Scientist: The target is the TrpR-related protein YerC/YecD from Bacillota: MCAKRSGDPAIEQLLEAIIKLQSIEECYDFFEELTTPKELQALSQRLEVAKLLLNGNTYMEIEAETGASTAIISRVKRILHNGNGSYRLMLNRLEQQSQ

The starting antibody Fv is: VH: QVQLVQSGAEVKKPGSSVKVSCKASGGRLFNNPVSWVRQAPGQGLEWMGWITPSNGRTNYAQKFQGRVIITADESSNTAYMELNSLKSEDTAVYYCAKPGIPLEYDPSGGSLGYSIIWGQGTMVTVSS VL: DIVLTQTPLSLPVSLGDQASISCRSSQSLVDSDGDSYLHWYLQKPGQSPKLLIYKASNRHSGVPDRFSGSGSGTDFTLKISRVEAEDLGVYFCSQHLSGFVYTFGAGTKLELK

Backbone model:
Amino acid sequence: MCAKRSGDPAIEQLLEAIIKLQSIEECYDFFEELTTPKELQALSQRLEVAKLLLNGNTYMEIEAETGASTAIISRVKRILHNGNGSYRLMLNRLEQQSQ
Amino acid sequence: QVQLVQSGAEVKKPGSSVKVSCKASGGRLFNNPVSWVRQAPGQGLEWMGWITPSNGRTNYAQKFQGRVIITADESSNTAYMELNSLKSEDTAVYYCAKPGIPLEYDPSGGSLGYSIIWGQGTMVTVSS
Amino acid sequence: DIVLTQTPLSLPVSLGDQASISCRSSQSLVDSDGDSYLHWYLQKPGQSPKLLIYKASNRHSGVPDRFSGSGSGTDFTLKISRVEAEDLGVYFCSQHLSGFVYTFGAGTKLELK
Repeated sequence: MCAKRSGDPAIEQLLEAIIKLQSIEECYDFFEELTTPKELQALSQRLEVAKLLLNGNTYMEIEAETGASTAIISRVKRILHNGNGSYRLMLNRLEQQSQ
Repeated sequence: QVQLVQSGAEVKKPGSSVKVSCKASGGRLFNNPVSWVRQAPGQGLEWMGWITPSNGRTNYAQKFQGRVIITADESSNTAYMELNSLKSEDTAVYYCAKPGIPLEYDPSGGSLGYSIIWGQGTMVTVSS
Repeated sequence: DIVLTQTPLSLPVSLGDQASISCRSSQSLVDSDGDSYLHWYLQKPGQSPKLLIYKASNRHSGVPDRFSGSGSGTDFTLKISRVEAEDLGVYFCSQHLSGFVYTFGAGTKLELK
């Protein structure tokens, strides 16, 4: 169950729709309609930056791998230090998943 | 917990090739770069190269350029290291290694944690 | 290429001694985040290396606090405040800053006198 934080019903509706996705194909189709290519790329870039930071990669390695700016990498690093831990939670779940 | 399991020991003649496999269990191999490192008997560790999962790009140590081929097969969750034109000097234990996601972290410090996973090693002996 | 030079190559000790191992890099290992990308490993016979210290001074999970790392840039030190039997083996420093290329020191064998 998604806990309310912002109190915006439209945001909560979006989150509930996301939770109802049942396969990677459904996720691809929904996000392809919901986002622009740039928006989806930016979201995927932030997740990849978080992963590489947790793996101990240097900023130079992360810039080369992802194309992310130093500013973006620094922001994600601060969130990994000071945030609610959801990057780490989700990346750990993905790491444990077999194909 | 992710583990890296390598293929068994091999005995090879000079001039031949060897292909060592590295399979992940309990998790995905290709979420991070996979490195290959070797260690001759009584010697230090020597990095050979790595492969990135995002685009399949390889980077080889200069010493091995032209003799080493690192590949990956996503469907089998396995990376491979092939070393050609073997010499007696290539007798070594060959390791694969990859970073993992640290299970614990310290949100108050500059440290995000660090985790690295090593395979058990594969002994390759090159003798006449 | 970055060269890591470890000293000493052999370090005989008695149990309970303090031990100190040096690793010198031919180039600075500091990245733009201010961290030094120098790691320390312990390898026992027949085993793969085990991470002890990452980014110069951070103890890996489960590593006793008798292990400490220090230094920045080009000069790094691993110290063991009171050597125990389980600490015997070969210690390596390692870096991966330059161009995704990893290099290792030659190793320091910590052994009983």

All structures and binding changes here are computed predictions, not measurements.

With each chain numbered sequentially, H: and L: marking heavy and light, and target residues unprefixed, the first mutant is H:P33->R. This CDR-H1 proline has no steady target contact. Is the mutant predicted to bind weaker than the starting design, or stronger?

Colleague: Stronger, most likely. The arginine forms salt bridges with E61 and E65, and hydrogen bonds appear from H:N31 to L94 and H:G100 to N55. A long, positive side chain probably suits that acidic helix face. This becomes the working design.

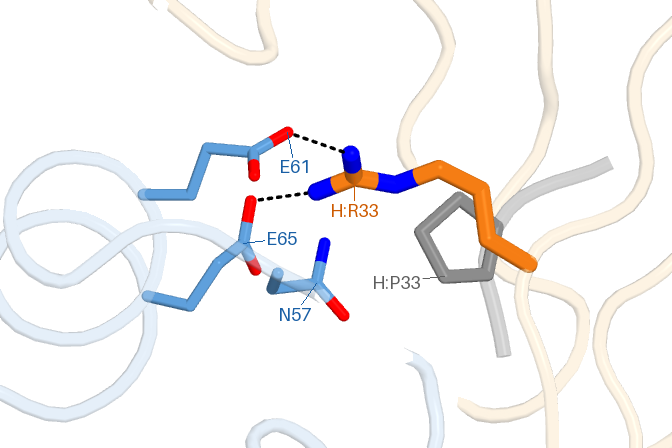
H:P33->R near N57, E61 and E65, with the old side chain gray, the new one orange and target residues blue. Throughout, dashed lines are the polar contacts of just the one model drawn; some don't hold up in repeat predictions, and the text doesn't count them.

Scientist: In CDR-H3, H:P99 rests against N55. How does H:P99->R look for binding?

Colleague: Unremarkable, with predicted binding unchanged. Arginine keeps that contact, hydrogen-bonds to G56 and N57, and pairs with E61. However, H:L103 leaves N92 and H:Y114 leaves N55, perhaps cancelling the gain. Proline stays.

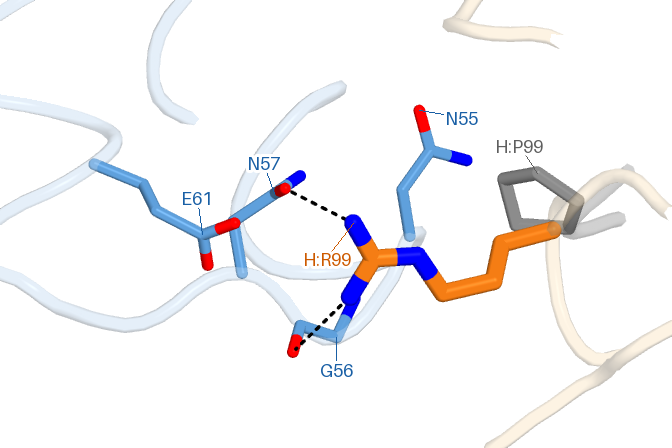
H:P99->R with N55, G56, N57 and E61.

Scientist: H:R28 in CDR-H1 shares a backbone hydrogen bond with E95 and lies against E95, Q96 and Q97. Would you expect H:R28->H to destabilise the complex?

Colleague: No, stability likely stays the same. Histidine gives up Q96 but keeps the rest, including the backbone bond, which presumably needs no particular side chain. Arginine stays.

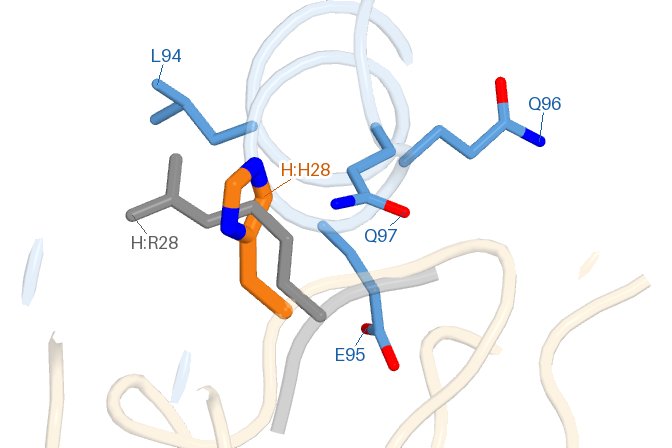
H:R28->H beside L94, E95, Q96 and Q97.

Scientist: H:R33 pairs with E61 and E65, while H:G110 in CDR-H3 grazes H81. Is H:R33->Y + H:G110->L expected to bind weaker than the working design, or stronger?

Colleague: Weaker, most likely, so both are dropped. The mutant cannot be placed on the target reliably, leaving its contacts unknown. Losing the positive charge could hurt, as could replacing a flexible glycine with something bulky.

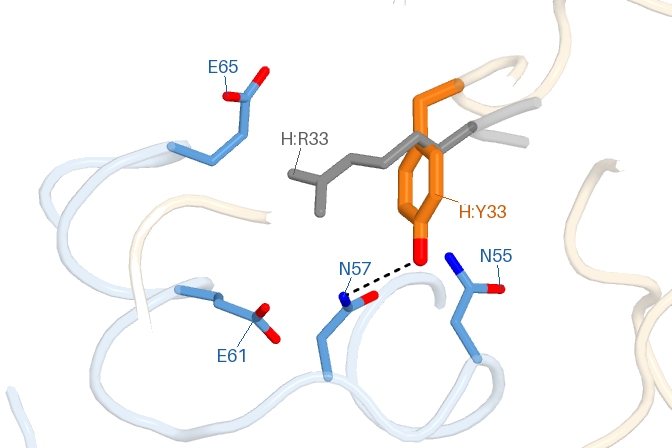
H:R33->Y with N55, N57, E61 and E65.

Scientist: Back at H:R28, which lies along E95 to Q97, how does H:R28->F look?

Colleague: Predicted binding is about level. The backbone bond to E95 and the Q97 contact survive, though H:G100 loses its bond to N55. Again the side chain seems secondary, and the working design stands.

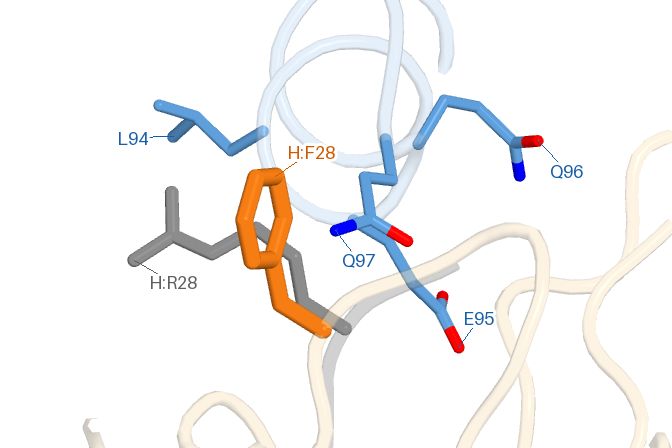
H:R28->F beside L94, E95, Q96 and Q97.

Scientist: H:G109 in CDR-H3 only brushes H81. Would you expect H:G109->I to destabilise the complex?

Colleague: No, it is likely just as stable. Isoleucine finds no lasting partner, so its hydrophobic bulk apparently adds nothing, and L:F100 slips off A64. Glycine stays.

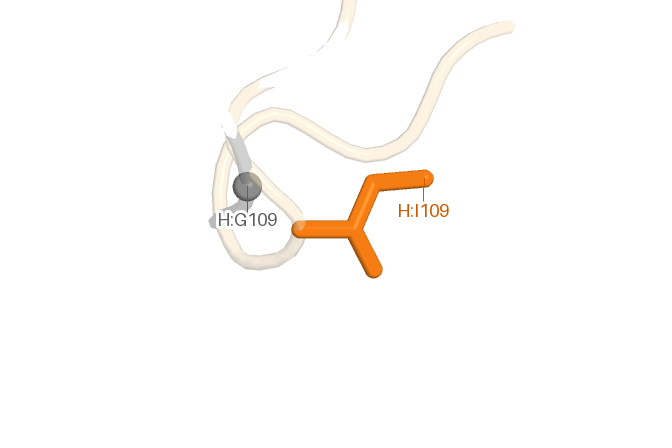
H:G109->I, with no target residue close enough to draw.

Scientist: L:F100 in CDR-L3 sits against A64. Would L:F100->Y make predicted binding weaker or stronger?

Colleague: Probably neither; roughly equal. Tyrosine only skims E61 and A64, and its hydroxyl gains no hydrogen bond to the target. Phenylalanine stays.

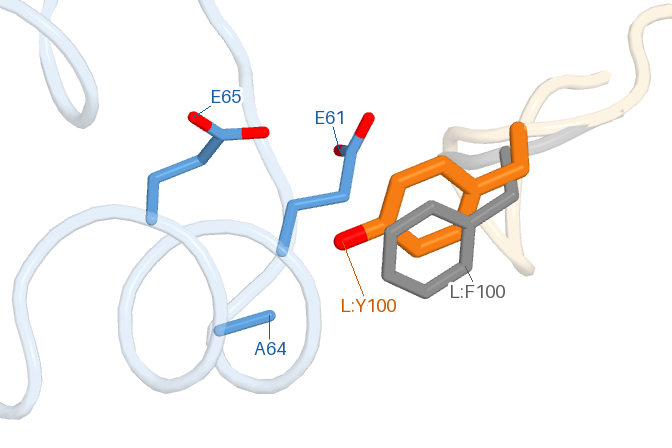
L:F100->Y near E61, A64 and E65.

Scientist: H:N31 in CDR-H1 hydrogen-bonds to the L94 backbone and, through its own backbone, to K51. L:L97 in CDR-L3 grazes T58. How does H:N31->F + L:L97->H look?

Colleague: Promising: predicted binding improves, and both join the working design. Phenylalanine keeps the K51 bond and nestles among K51, L91, L94 and E95, while histidine hardly reaches T58. Burying a ring against leucines is a plausible reason, but this mutant cannot separate the two changes.

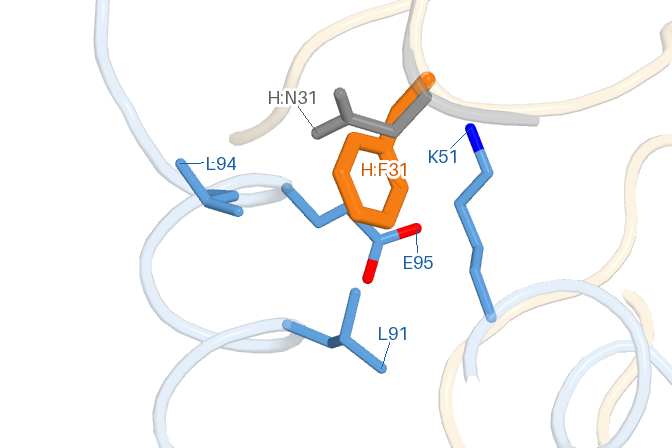
H:N31->F with K51, L91, L94 and E95.

Scientist: H:F31 now occupies that patch, and L:D35 in CDR-L1 forms a salt bridge with K77. Would you expect H:F31->H + L:D35->Y to destabilise the complex?

Colleague: Yes, it is likely destabilised. Histidine retains only the backbone bond to K51, tyrosine scarcely meets K77, and H:Y105 loses a hydrogen bond to H81. Lost packing and lost charge pairing may both contribute. Neither change is kept.

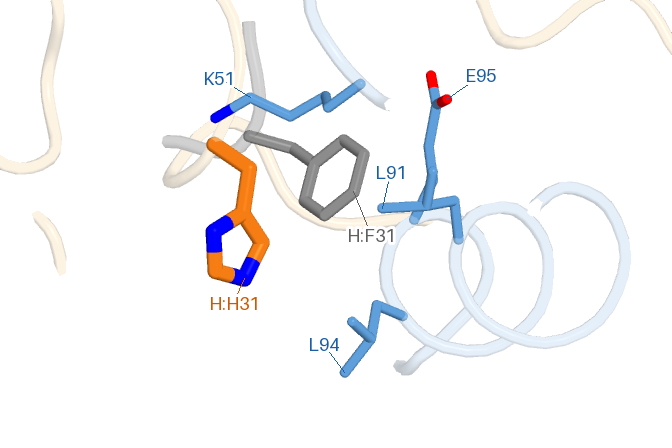
H:F31->H with K51, L91, L94 and E95.

Scientist: H:R28 now bonds to the backbones of L94 and E95 and leans on E95, while L:D35 pairs with K77. Is H:R28->N + L:D35->Q predicted to bind weaker or stronger?

Colleague: Probably about the same, so the working design stands. Asparagine keeps the E95 backbone bond, glutamine only brushes K77, and H:I101 gains packing and a backbone bond with E95. That salt bridge may be dispensable, or the new contacts may compensate.

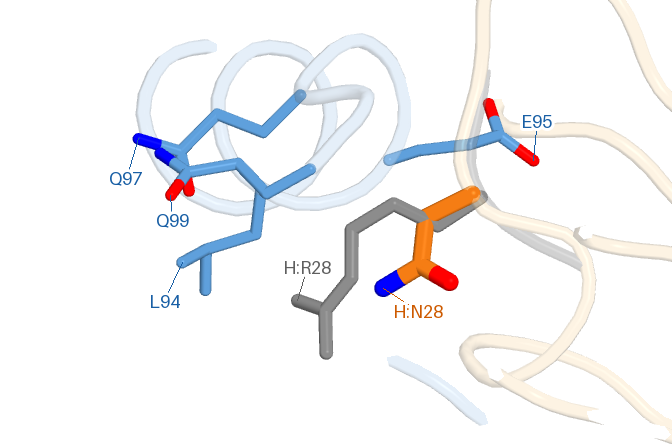
H:R28->N near L94, E95, Q97 and Q99.

Scientist: In CDR-H3, H:Y105 bonds to the H81 backbone and lies against R88, and H:S111 grazes H81. How does H:Y105->N + H:S111->T look?

Colleague: Unremarkable, with no shift in binding expected. Asparagine keeps the bond, touches H81 and hydrogen-bonds to R88, while threonine remains peripheral. Polar contact seems to substitute for ring packing. Neither is carried forward.

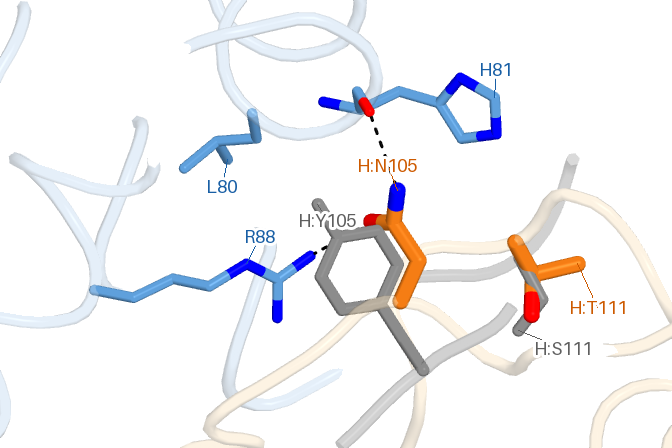
H:Y105->N + H:S111->T with L80, H81 and R88.

Scientist: H:T52 in CDR-H2 only just reaches E65. Would you expect H:T52->N to destabilise the complex?

Colleague: No, the complex is likely stabilised. Asparagine hydrogen-bonds to E65, probably because its amide extends further towards the carboxylate than threonine's hydroxyl does. It joins the working design.

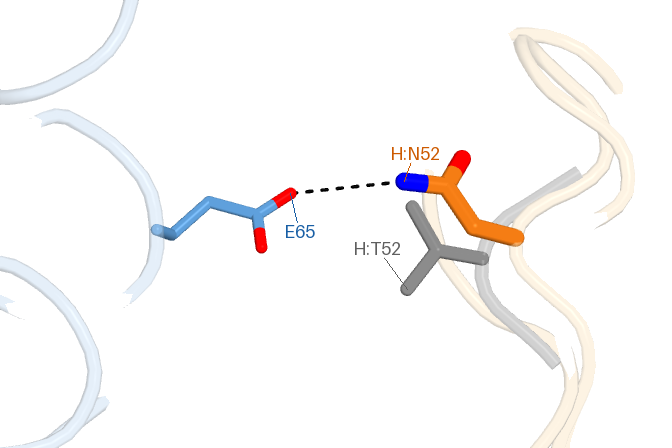
H:T52->N beside E65.

Scientist: H:V34 in CDR-H1 has no lasting target contact. L:F100 now rests on N57 and E61, and its backbone bonds to E61. Is H:V34->I + L:F100->S expected to bind weaker or stronger?

Colleague: Weaker, most likely, so neither is kept. Isoleucine still finds no partner, serine only skims E61, and L:Y37 leaves N57. Losing the ring's packing is the likelier cause, though an indirect effect of isoleucine is possible.

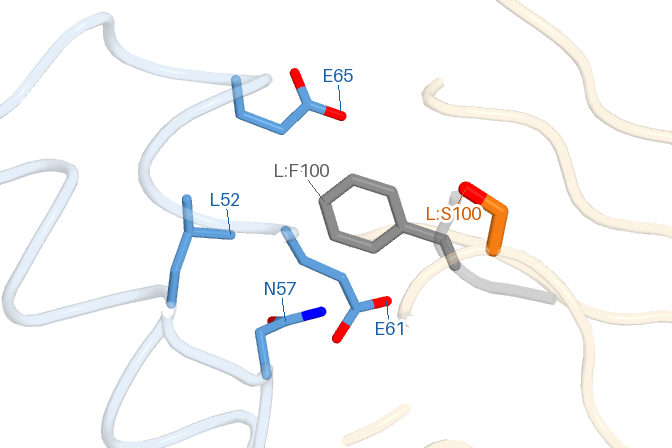
L:F100->S near L52, N57, E61 and E65.

Scientist: H:R33 now forms its salt bridge with E65 alone. How does H:R33->E look?

Colleague: Poor; predicted binding deteriorates. Glutamate merely brushes N57, the bridge is gone, and H:G100 loses its bond to N55. The target's glutamates probably repel another acid, consistent with this position favoring positive charge. Arginine stays.

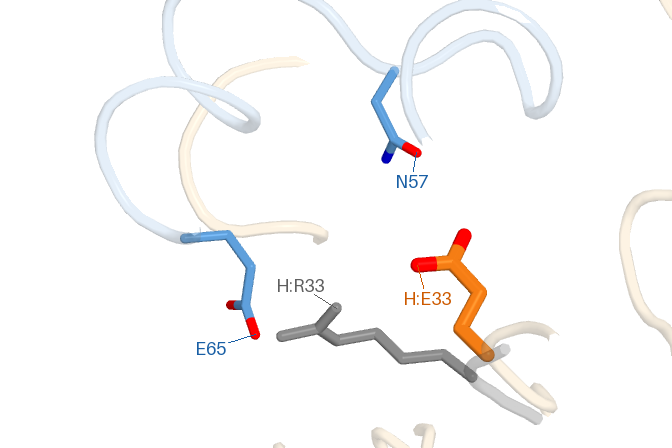
H:R33->E with N57 and E65.

Scientist: H:G26 in CDR-H1 grazes Q96, and the L:H97 backbone now bonds to T58. Would you expect H:G26->P + L:H97->L to destabilise the complex?

Colleague: No, it is likely stabilised, and both are kept. Proline makes no steady contact, the restored leucine holds the same backbone bond, and L:Y37 leaves N57. These contacts don't explain the gain; proline might stiffen its loop, but either change could be responsible.

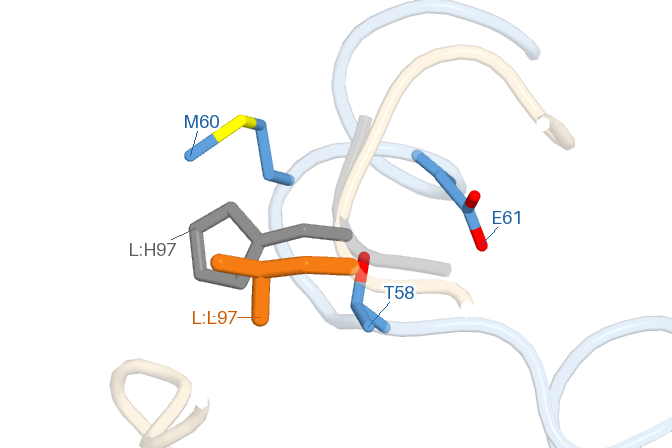
L:H97->L near T58, M60 and E61.

Scientist: H:G100 in CDR-H3 bonds to N55 through its backbone, and L:S98 in CDR-L3 skims M60 and E61. Would H:G100->Q + L:S98->N make predicted binding weaker or stronger?

Colleague: Probably neither. Glutamine loses that bond and only brushes L54, N55 and E95, while asparagine settles against M60. At E95, H:I101 gains a backbone bond and H:R28 loses packing. Gains and losses seem to balance, and the working design stands.

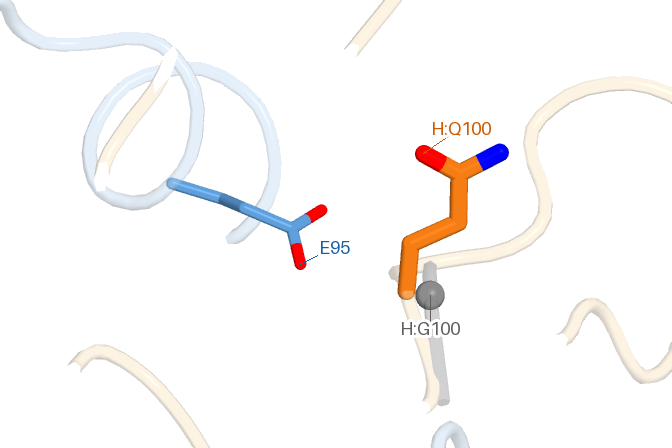
H:G100->Q beside E95.

Scientist: L:D31 in CDR-L1 lies against T58 and Y59 and bonds to the Y59 backbone, while the L:L97 backbone bonds to T58. How does L:D31->N + L:L97->D look?

Colleague: Poor; predicted binding falls, and both are dropped. Asparagine keeps only the T58 packing, aspartate hardly reaches T58, and L:F100 leaves N57 and E65. New contacts from H:N32, H:R33 and H:Y105 apparently cannot offset the looser hold on this target loop.

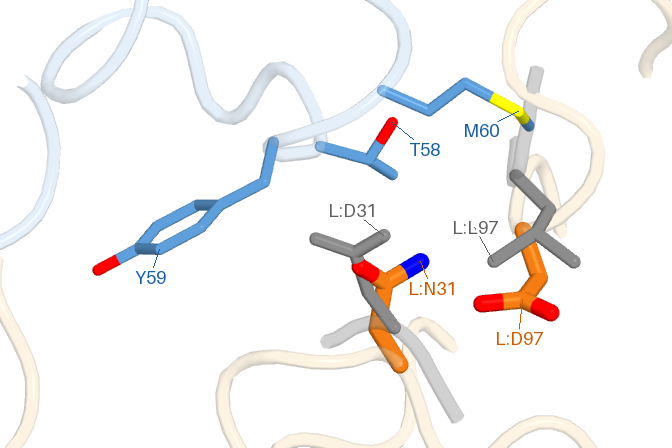
L:D31->N + L:L97->D with T58, Y59 and M60.

Scientist: Which design comes out best?

Colleague: The one carrying H:G26->P + H:N31->F + H:P33->R + H:T52->N, with the light chain back to its original sequence. It is predicted to bind far better than the start, with a confidently modelled interface.

Its sequence is: VH: QVQLVQSGAEVKKPGSSVKVSCKASPGRLFFNRVSWVRQAPGQGLEWMGWINPSNGRTNYAQKFQGRVIITADESSNTAYMELNSLKSEDTAVYYCAKPGIPLEYDPSGGSLGYSIIWGQGTMVTVSS VL: DIVLTQTPLSLPVSLGDQASISCRSSQSLVDSDGDSYLHWYLQKPGQSPKLLIYKASNRHSGVPDRFSGSGSGTDFTLKISRVEAEDLGVYFCSQHLSGFVYTFGAGTKLELK

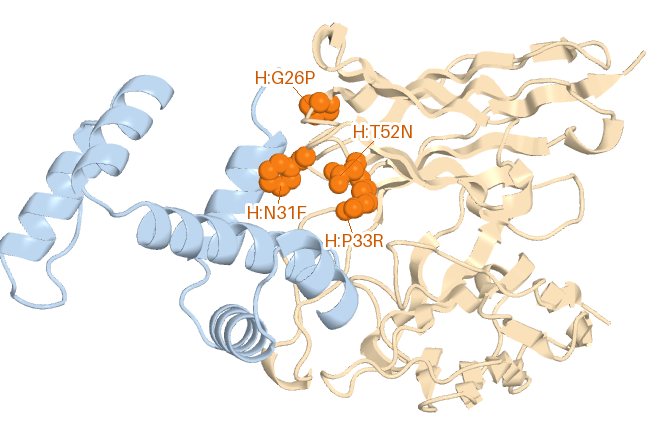
The final complex, with the target pale blue, the binder pale orange and side chains that differ from the start as orange spheres.

Scientist: What does this target want from a binder?

Colleague: The predictions favor a positive side chain at H:33 and a hydrogen-bonding amide at H:52, both facing E65 and each supported by a single change. Paired changes suggest hydrophobic rings at H:31, against L91 and L94, and at L:100, against N57 and E61, and possibly proline at H:26.

The modelled interface also rests on positions never varied. H:I101, H:P102 and H:L112 cover target leucines, H:K98 pairs with E95, and L:D33 pairs with K77. H:28 tolerates several side chains, probably because its backbone does the bonding.

The predictions argue against glutamate at H:33 and, less certainly, against tyrosine there, bulk at H:110, histidine at H:31 alongside tyrosine at L:35, a small residue at L:100, or disturbing the light chain's hydrogen bonds to T58 and Y59.